# Fitting an antibody to the polar face of a dodecin domain

Charged and polar side chains are already well served by water, so a binder that covers them has to offer something in return. That is the problem at this site on a bacterial dodecin domain-containing protein, where a helix rich in acids, bases and amides lies beside a loop and a strand.

The target sequence: MPVERVTRVKGSSPISFQDALEEGLNRANKTLRGITQMDVLTQKARVQQGQIKEYVVEVDITFILEE

The starting antibody Fv: VH: QVQLQQPGAEVVKPGASVRLSCKASGYDFALVNMNWVKQRPGQGLEWIGNIYPRTGKTNHNEKFKSKATLTADTSSSTAYMQLSSLTSDDSAVYYCARSSTSSRLLVYWGQGTTLTVSS VL: DVQMTQSPASLSVSVGETVTITCRASENIDKNLAWYQQKQGKSPQLLVYAASQLVAGVPSRFSGSGSGTQYSLKINSLQSEDFGSYYCQHIYKYGLTFGSGTKLEIK

The predicted pose of the binder on its target:
Amino acid sequence: MPVERVTRVKGSSPISFQDALEEGLNRANKTLRGITQMDVLTQKARVQQGQIKEYVVEVDITFILEE
Amino acid sequence: QVQLQQPGAEVVKPGASVRLSCKASGYDFALVNMNWVKQRPGQGLEWIGNIYPRTGKTNHNEKFKSKATLTADTSSSTAYMQLSSLTSDDSAVYYCARSSTSSRLLVYWGQGTTLTVSS
Amino acid sequence: DVQMTQSPASLSVSVGETVTITCRASENIDKNLAWYQQKQGKSPQLLVYAASQLVAGVPSRFSGSGSGTQYSLKINSLQSEDFGSYYCQHIYKYGLTFGSGTKLEIK
């Protein structure tokens, strides 16, 4: 069984939590290979002047270490 | 943090070709479509086409298929659009715009390059 | 090829008025419609997606509606910063066609 590692990433979007999740995955793919799972830890909306400014997700990304 | 950087202006002669650039940062450039949009002075927006940088696959508005060639260099995170056989009708602002990662919504826009084709 | 018909082409209005901009698609686009705002000398900005969903940071005086082939953008109690041009766009299937635009000018 290959060794897996977990790292924590935040994704953000002005659109939705779903898009923020996919933005986080896009960012992680820039540096990580073998991503197999994302565990959503938090979903937060940043508010300014009574309006949502940003959707943020915090995720644990599981990936396979290459040999 | 997503940023799209374009040169402010280009001046070229009729009949020439020009290559416009769009340098991306703050995301994995290879895995998100980059779009190009034309706006003539005082006119509306026209979608030119897009490119998926990892594969180089393009889609064009049929109107621009012979005018615009879209390329991408993943090593420099830069999208390019070459416009050929320039005429005064090509004088416009050209925007690059990145899709959202989940859809084809144009969420992130460059500041645009003003192209002037001067006789 | 989906065509987008946007109206009116221009509108002269006062601060505090309510305006409605309409967009008609040549076929059912199943709410795959976005609205953009472009202020003079600036890049366009996404306001609404999926016909009715406001992008974060967009004031609640903006609202989108519609289904099938008929879509609208409404601005309640117009503010001075709302003047500029507005564009609808379909993102249905392979195309990304903009409407012709609506220029919103101060009266």

Each chain is numbered sequentially, without a standard antibody scheme. Every mutant is made from the template, the best design so far, and its mutations carry forward only if it replaces that template. All structures and binding effects here come from computation, not experiment.

## 1. Heavy-chain V32Q/S102K, light-chain Y49W

These mutations fall in CDR-H1, CDR-H3 and the light-chain framework. The starting antibody has no reliable pose, so the old residues have no assignable contacts. The mutant is predicted to engage the target about as tightly as the template, which stays. It also lacks a convincing pose, leaving little to interpret.

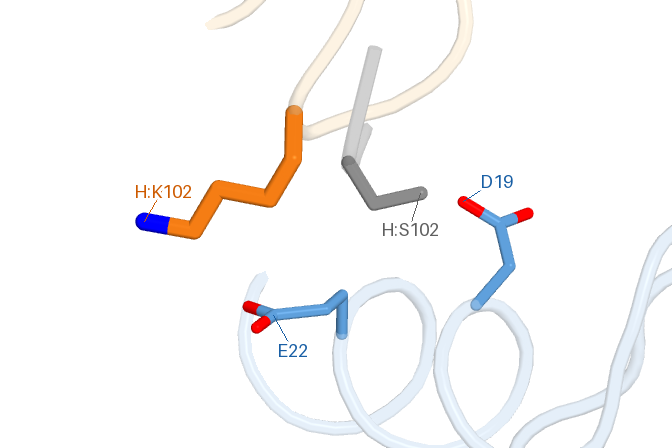
Heavy-chain S102K near target Asp19 and Glu22, with the old side chain gray, the new one orange and target residues blue. The close-ups each come from a single predicted structure, whose polar contacts are dashed; the discussion ignores those that don't recur across predictions.

## 2. Heavy-chain D28Q, light-chain Y49G

Asp28 in CDR-H1 loses its charge and framework Tyr49 loses its side chain; neither has known contacts. Given these mutations, the variant is expected to surpass the template, and it takes over.

A pose now emerges. Gln28 makes a backbone hydrogen bond to target Asn26 and rests against Asn26 and Lys30, while Gly49 makes no lasting contact. A neutral amide may be easier to bury than a carboxylate, though removing the tyrosine could also matter.

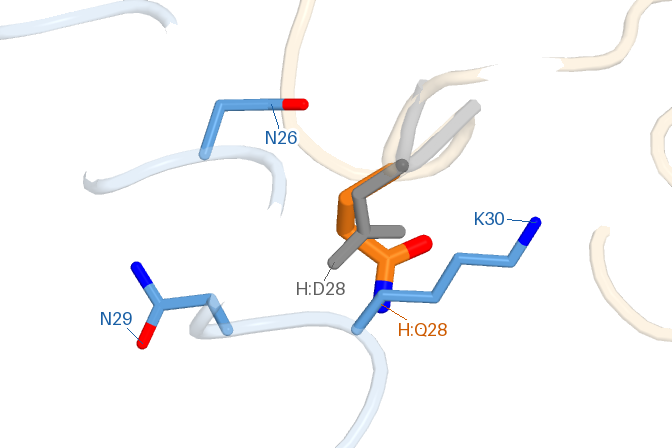
Heavy-chain D28Q beside target Asn26, Asn29 and Lys30.

## 3. Heavy-chain G26P/L31N

In CDR-H1, Gly26 grazes target Arg27 and Lys30, and Leu31 leans on target Asn29. Changing the pair improves predicted affinity, giving a new template.

Pro26 only brushes target Lys30, and Asn31 only brushes target Asn26, so contacts do not explain the gain. Proline restricts the backbone and may help hold the loop in a useful shape.

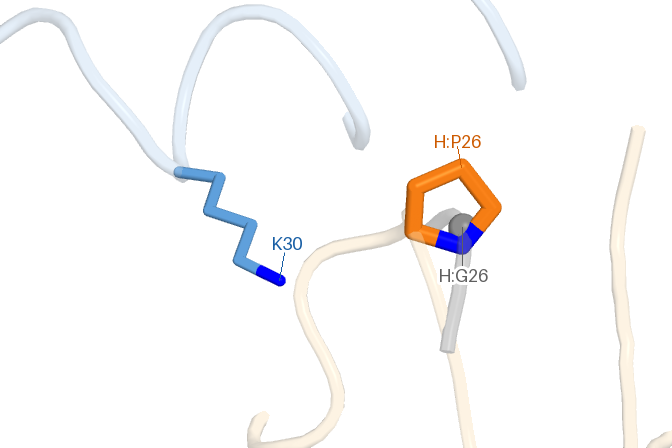
Heavy-chain G26P near target Lys30.

## 4. Heavy-chain N31L/T101V

Asn31, in faint contact with target Asn26, reverts to leucine. In CDR-H3, Thr101 hydrogen-bonds to target Asp19 and the Glu23 backbone, and packs against Glu22, Glu23 and Asn26. The binder bearing both mutations is predicted to hold the target more tightly, and becomes the template.

Leu31 regains target Asn29. Val101 keeps threonine's packing partners without its hydrogen bonds. Even a polar helix exposes carbon along its side chains, which may suit valine, but the restored leucine could equally account for the gain.

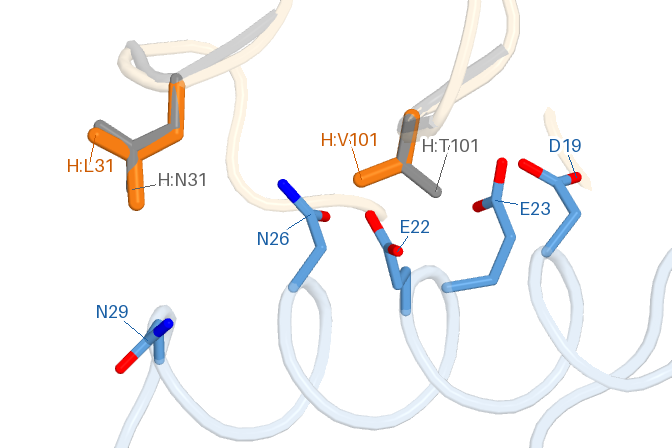
Heavy-chain N31L/T101V with target Asp19, Glu22, Glu23, Asn26 and Asn29.

## 5. Heavy-chain P26T/Y27E/R98S

In the current template, Pro26 makes a backbone hydrogen bond to target Arg27, and Tyr27 skims target Asn26, Arg27 and Lys30. Arg98 in CDR-H3 forms a salt bridge with target Glu23. This variant is expected to fall far short of the template.

The antibody shifts to a different pose, where none of the new residues holds a steady contact. Losing the salt bridge is a plausible cause, as is disturbing CDR-H1.

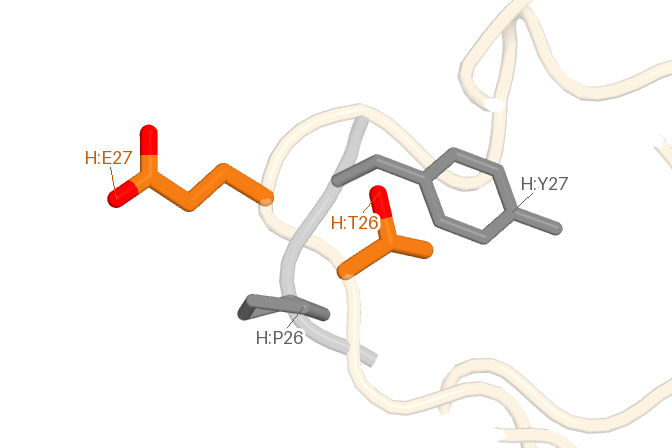
Heavy-chain P26T/Y27E, with the old binder laid onto the new pose and no target residue near enough to draw.

## 6. Heavy-chain S102K, light-chain G49W

Ser102 in CDR-H3 sits against target Asp19, hydrogen-bonding through both backbone and side chain. Framework Gly49 has no stable contact. Replacing them leaves predicted affinity about where it is, and the template stands.

Lys102 lies along target Glu22, and Trp49 reaches target Ile15. The new packing may roughly repay the lost hydrogen bonds.

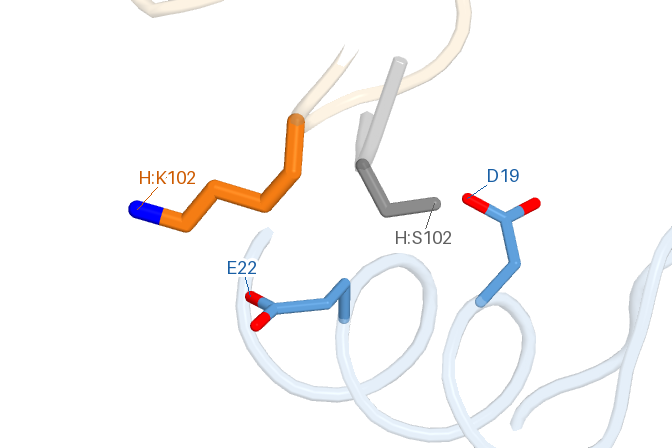
Heavy-chain S102K with target Asp19 and Glu22.

## 7. Heavy-chain V101R/V107L, light-chain A56V

In CDR-H3, Val101 contacts target Glu22, Glu23 and Asn26, and Val107 contacts target Pro14 and Ile15. Ala56 in CDR-L2 shares a backbone hydrogen bond with target Pro14 and nestles among Pro14, Ile52, Lys53 and Tyr55. With all three enlarged, the binder is predicted to grip less tightly than the template.

Arg101 adds a backbone hydrogen bond to target Asp19, but Leu107 loses target Ile15. Val56 keeps alanine's contacts, yet neighboring light-chain Gly57 loses its backbone hydrogen bond with target Ile52. Extra bulk may be prying this close fit apart.

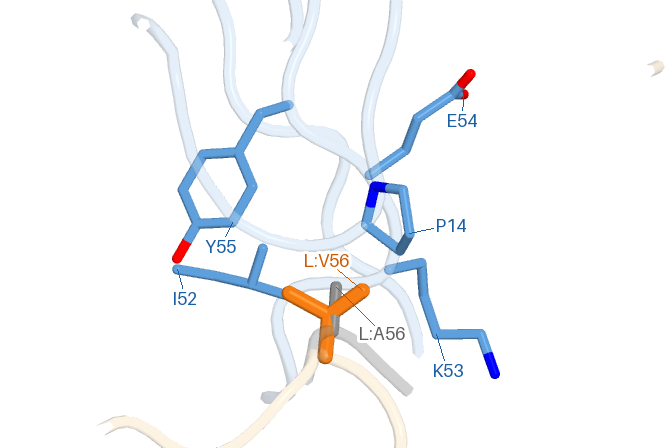
Light-chain A56V among target Pro14, Ile52, Lys53, Glu54 and Tyr55.

## 8. Heavy-chain P26T/Y27S

Pro26 bonds through its backbone to target Arg27, while Tyr27 lightly touches target Asn26, Arg27 and Lys30. Given these substitutions, the variant is expected to bind far more weakly than the template.

No reliable pose remains, even with heavy-chain Arg98 intact. The proline, the tyrosine or both may support the shape of CDR-H1, a role their modest contacts would not reveal.

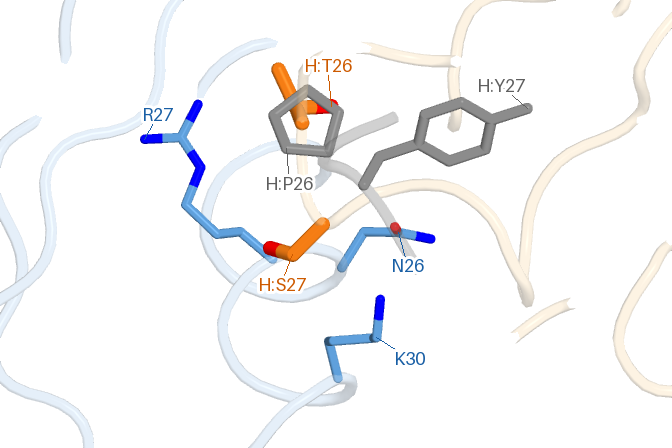
Heavy-chain P26T/Y27S near target Asn26, Arg27 and Lys30.

## 9. Heavy-chain P26Y/V101Y, light-chain V55M

Pro26 and Val101 meet the target helix, at Arg27 and at Glu22, Glu23 and Asn26 respectively. Val55 in CDR-L2 rests on target Pro14 and Ile15. These mutations sharply weaken predicted affinity, and no dependable pose survives.

Each puts a larger side chain at an existing contact, so crowding is plausible, but no single mutation can be blamed.

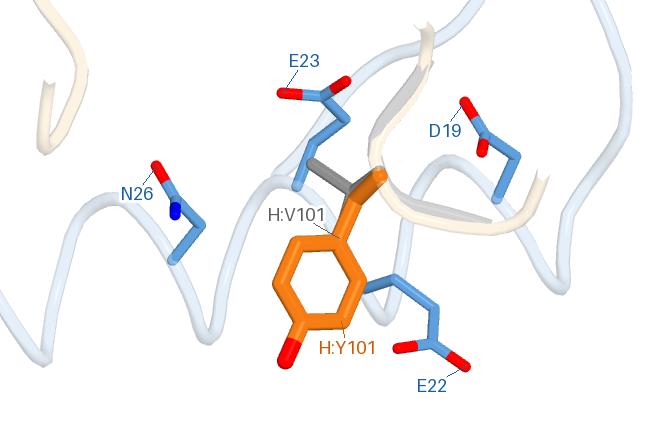
Heavy-chain V101Y with target Asp19, Glu22, Glu23 and Asn26.

## 10. Light-chain G49W/G95P

Neither framework Gly49 nor Gly95 in CDR-L3 has a steady hold on the target. The mutant is predicted to bind about as tightly as the template, which is kept.

Trp49 covers target Ile15 and Ser16, while Pro95 makes no lasting contact. Meanwhile, heavy-chain Ser102 loses its packing and backbone hydrogen bond with target Asp19, perhaps offsetting what the indole ring adds.

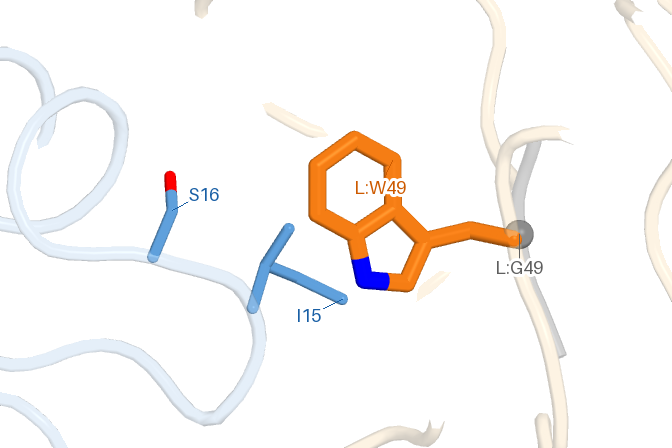
Light-chain G49W beside target Ile15 and Ser16.

## 11. Heavy-chain P26G/Q28N

Pro26 has its backbone bond to target Arg27, and Gln28 lies against target Asn26 and Lys30, with a backbone bond to Asn26. This variant is expected to fall short of the template.

Asn28 preserves glutamine's contacts, but Gly26 merely grazes target Arg27. A more flexible loop could explain the drop, although the shorter amide may contribute.

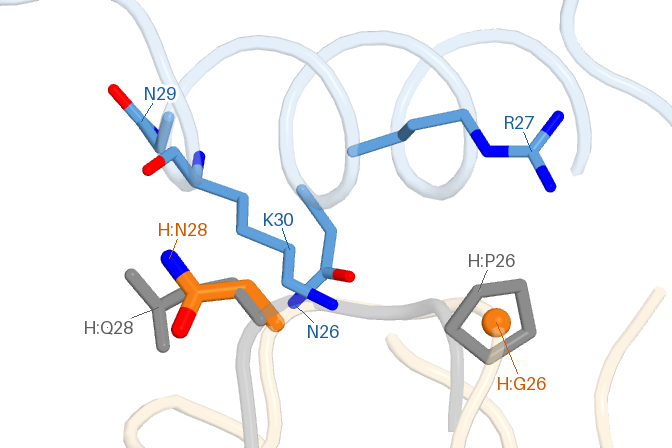
Heavy-chain P26G/Q28N with target Asn26, Arg27, Asn29 and Lys30.

## 12. Heavy-chain Y108H, light-chain A56W

Tyr108 in CDR-H3 just reaches target Pro14 and Glu23. Ala56 is tucked among target Pro14, Ile52, Lys53 and Tyr55. Mutating both greatly reduces predicted affinity and leaves no credible pose.

Tryptophan probably cannot fit where alanine sits, consistent with the setback for the mutant carrying Val56. An effect from His108 cannot be excluded.

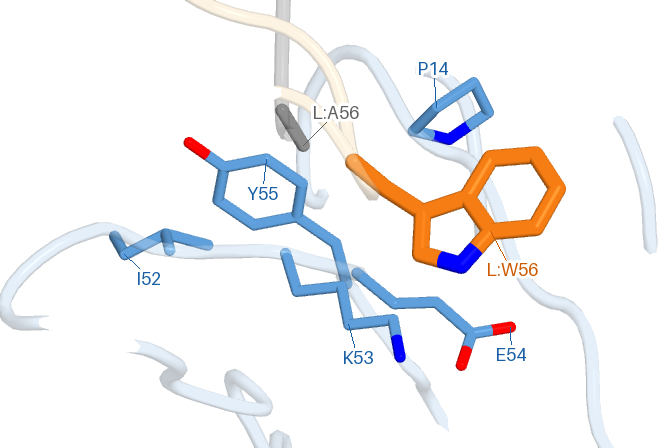
Light-chain A56W among target Pro14, Ile52, Lys53, Glu54 and Tyr55.

## 13. Heavy-chain P26G/Q28D

Here Pro26, bonded to target Arg27, and Gln28, lying on target Asn26 and Lys30, return to their starting identities. The binder is predicted to engage the target far less tightly than the template.

Gly26 skims target Arg27 and Lys30, and Asp28 keeps glutamine's contacts. Mutant 11 differs only in having Asn28 and suffers less, which points to the charge. Stripping water from a carboxylate may cost more than nearby target Lys30 repays.

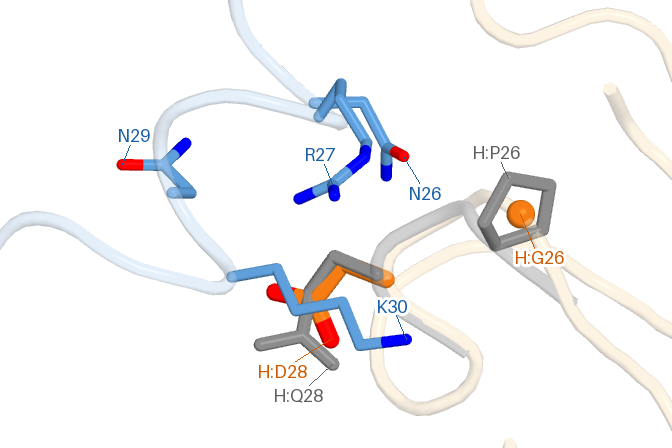
Heavy-chain P26G/Q28D with target Asn26, Arg27, Asn29 and Lys30.

## 14. Heavy-chain S100M/V107P

Within CDR-H3, Ser100 hydrogen-bonds to target Asp19, and Val107 lies on target Pro14 and Ile15. Given these changes, the variant is expected to trail the template by a wide margin.

It finds no trustworthy pose. Methionine may be too long for serine's space, or proline may distort the loop.

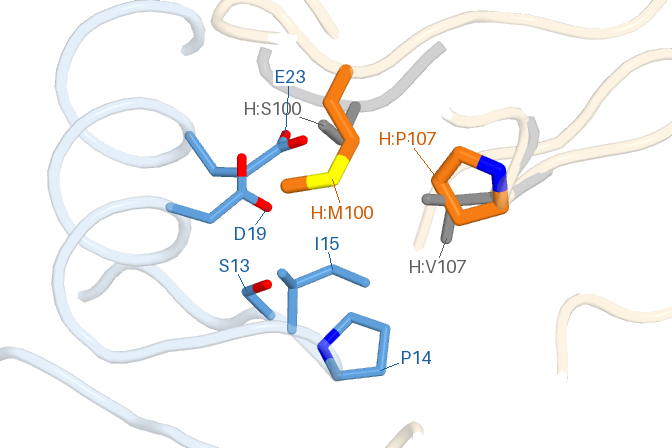
Heavy-chain S100M/V107P laid onto the earlier pose, with target Ser13, Pro14, Ile15, Asp19 and Glu23.

## 15. Heavy-chain S100R/Y108E

Ser100 bonds to target Asp19, and Tyr108 brushes target Pro14 and Glu23. Making both charged lowers predicted affinity steeply, and the pose becomes unreliable.

Arginine looks like a natural partner for aspartate, but it needs room that may be missing here. Glu108 could also repel target Glu23.

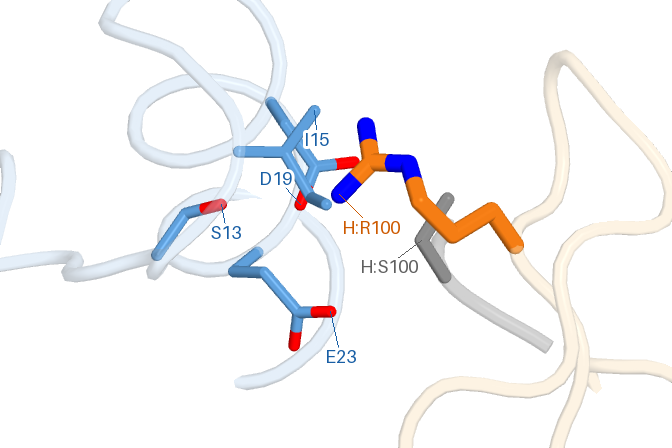
Heavy-chain S100R laid onto the earlier pose, with target Ser13, Ile15, Asp19 and Glu23.

## 16. Heavy-chain S100A/S102K, light-chain G49W

Ser100 and Ser102 both hydrogen-bond to target Asp19, while Gly49 offers no steady contact. The binder bearing these mutations is predicted to hold the target more tightly, and becomes the template.

Ala100 lightly touches target Ile15 and Asp19, Lys102 lies on target Glu22, and Trp49 meets target Ile15. Heavy-chain Val101 slips off target Asn26. Mutant 6 has the same changes except S100A and only draws level, so alanine makes the difference in this background. It may stay small enough to fit while sparing the cost of burying a hydroxyl.

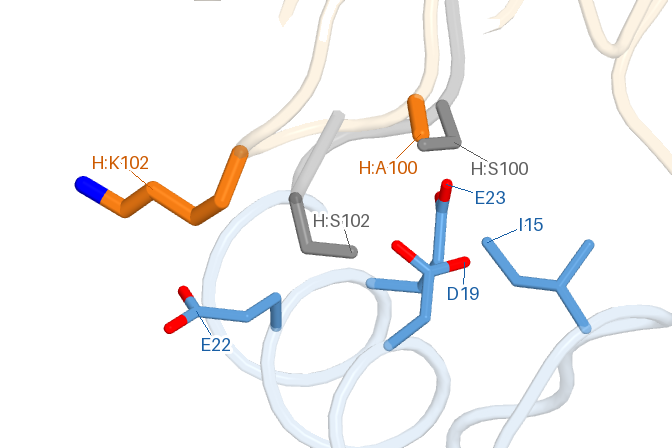
Heavy-chain S100A/S102K with target Ile15, Asp19, Glu22 and Glu23.

## 17. Heavy-chain L106A, light-chain Q53K

Neither Leu106 in CDR-H3 nor Gln53 in CDR-L2 makes a persistent target contact. The variant is expected to roughly equal the template and is not adopted.

The new residues make no steady contact either, which probably explains the tolerance. Heavy-chain Val101 regains target Asn26 without evident benefit.

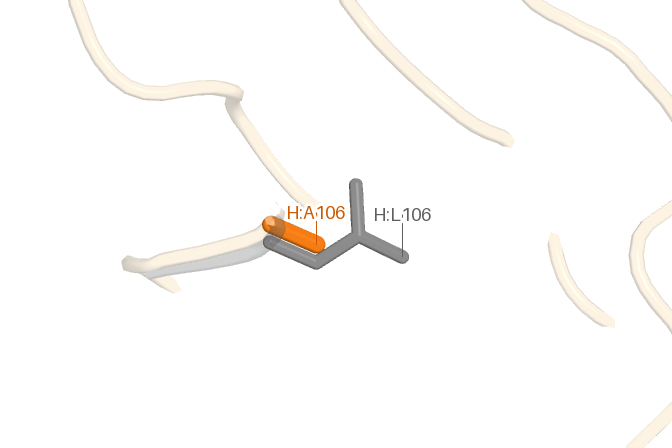
Heavy-chain L106A, with no target residue near enough to draw.

## 18. Heavy-chain N33D/L106A

Asn33 in CDR-H1, like Leu106, has no regular contact with the target. These mutations leave predicted affinity essentially unchanged, and the template remains.

Asp33 and Ala106 also stay clear. Heavy-chain Leu105 now meets target Ile15, and light-chain Trp49 extends to target Ser16, but extra contacts do not always bring a predicted gain.

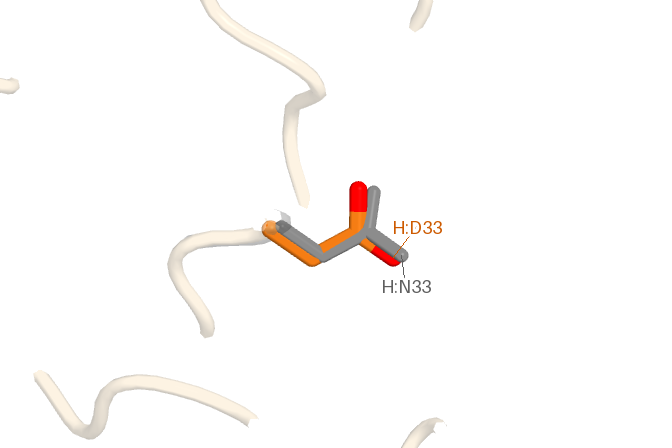
Heavy-chain N33D, with no target residue near enough to draw.

## What this target wants

The best design is mutant 16: VH: QVQLQQPGAEVVKPGASVRLSCKASPYQFALVNMNWVKQRPGQGLEWIGNIYPRTGKTNHNEKFKSKATLTADTSSSTAYMQLSSLTSDDSAVYYCARSAVKSRLLVYWGQGTTLTVSS VL: DVQMTQSPASLSVSVGETVTITCRASENIDKNLAWYQQKQGKSPQLLVWAASQLVAGVPSRFSGSGSGTQYSLKINSLQSEDFGSYYCQHIYKYGLTFGSGTKLEIK

It carries heavy-chain G26P/D28Q/S100A/T101V/S102K and light-chain Y49W. It is predicted to bind far better than the start, with moderate confidence in the modelled interface.

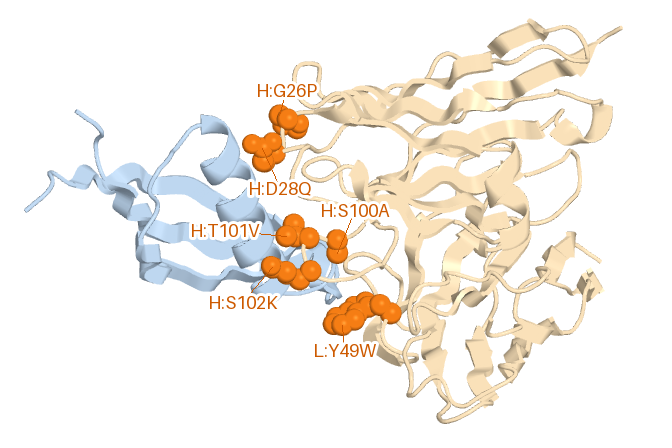
The final complex, with the target pale blue, the binder pale orange and side chains that differ from the start as orange spheres.

Along the target helix, the predictions favor a heavy-chain CDR-H1 with rigid Pro26, aromatic Tyr27, neutral Gln28 and aliphatic Leu31, together covering target Asn26, Arg27, Asn29 and Lys30. In CDR-H3, they favor Arg98 paired with target Glu23, small Ala100, and compact Val101 against target Glu22 and Glu23. Lys102 is accommodated beside target Glu22, with no demonstrated benefit of its own.

At the target loop and strand, they favor a close, largely nonpolar fit. Heavy-chain Val107 and light-chain Val55 rest on target Pro14, and light-chain Trp49 covers target Ile15. Small light-chain Ala56 and Gly57 let the backbone hydrogen-bond with target Pro14 and Ile52.

The clearest thing to avoid is an acid at heavy-chain position 28. With less certainty, since the mutations come in groups, the predictions also disfavor replacing heavy-chain Pro26, Tyr27, Arg98, Val107 or Tyr108, and adding bulk at heavy-chain positions 100 and 101 or light-chain positions 55 and 56.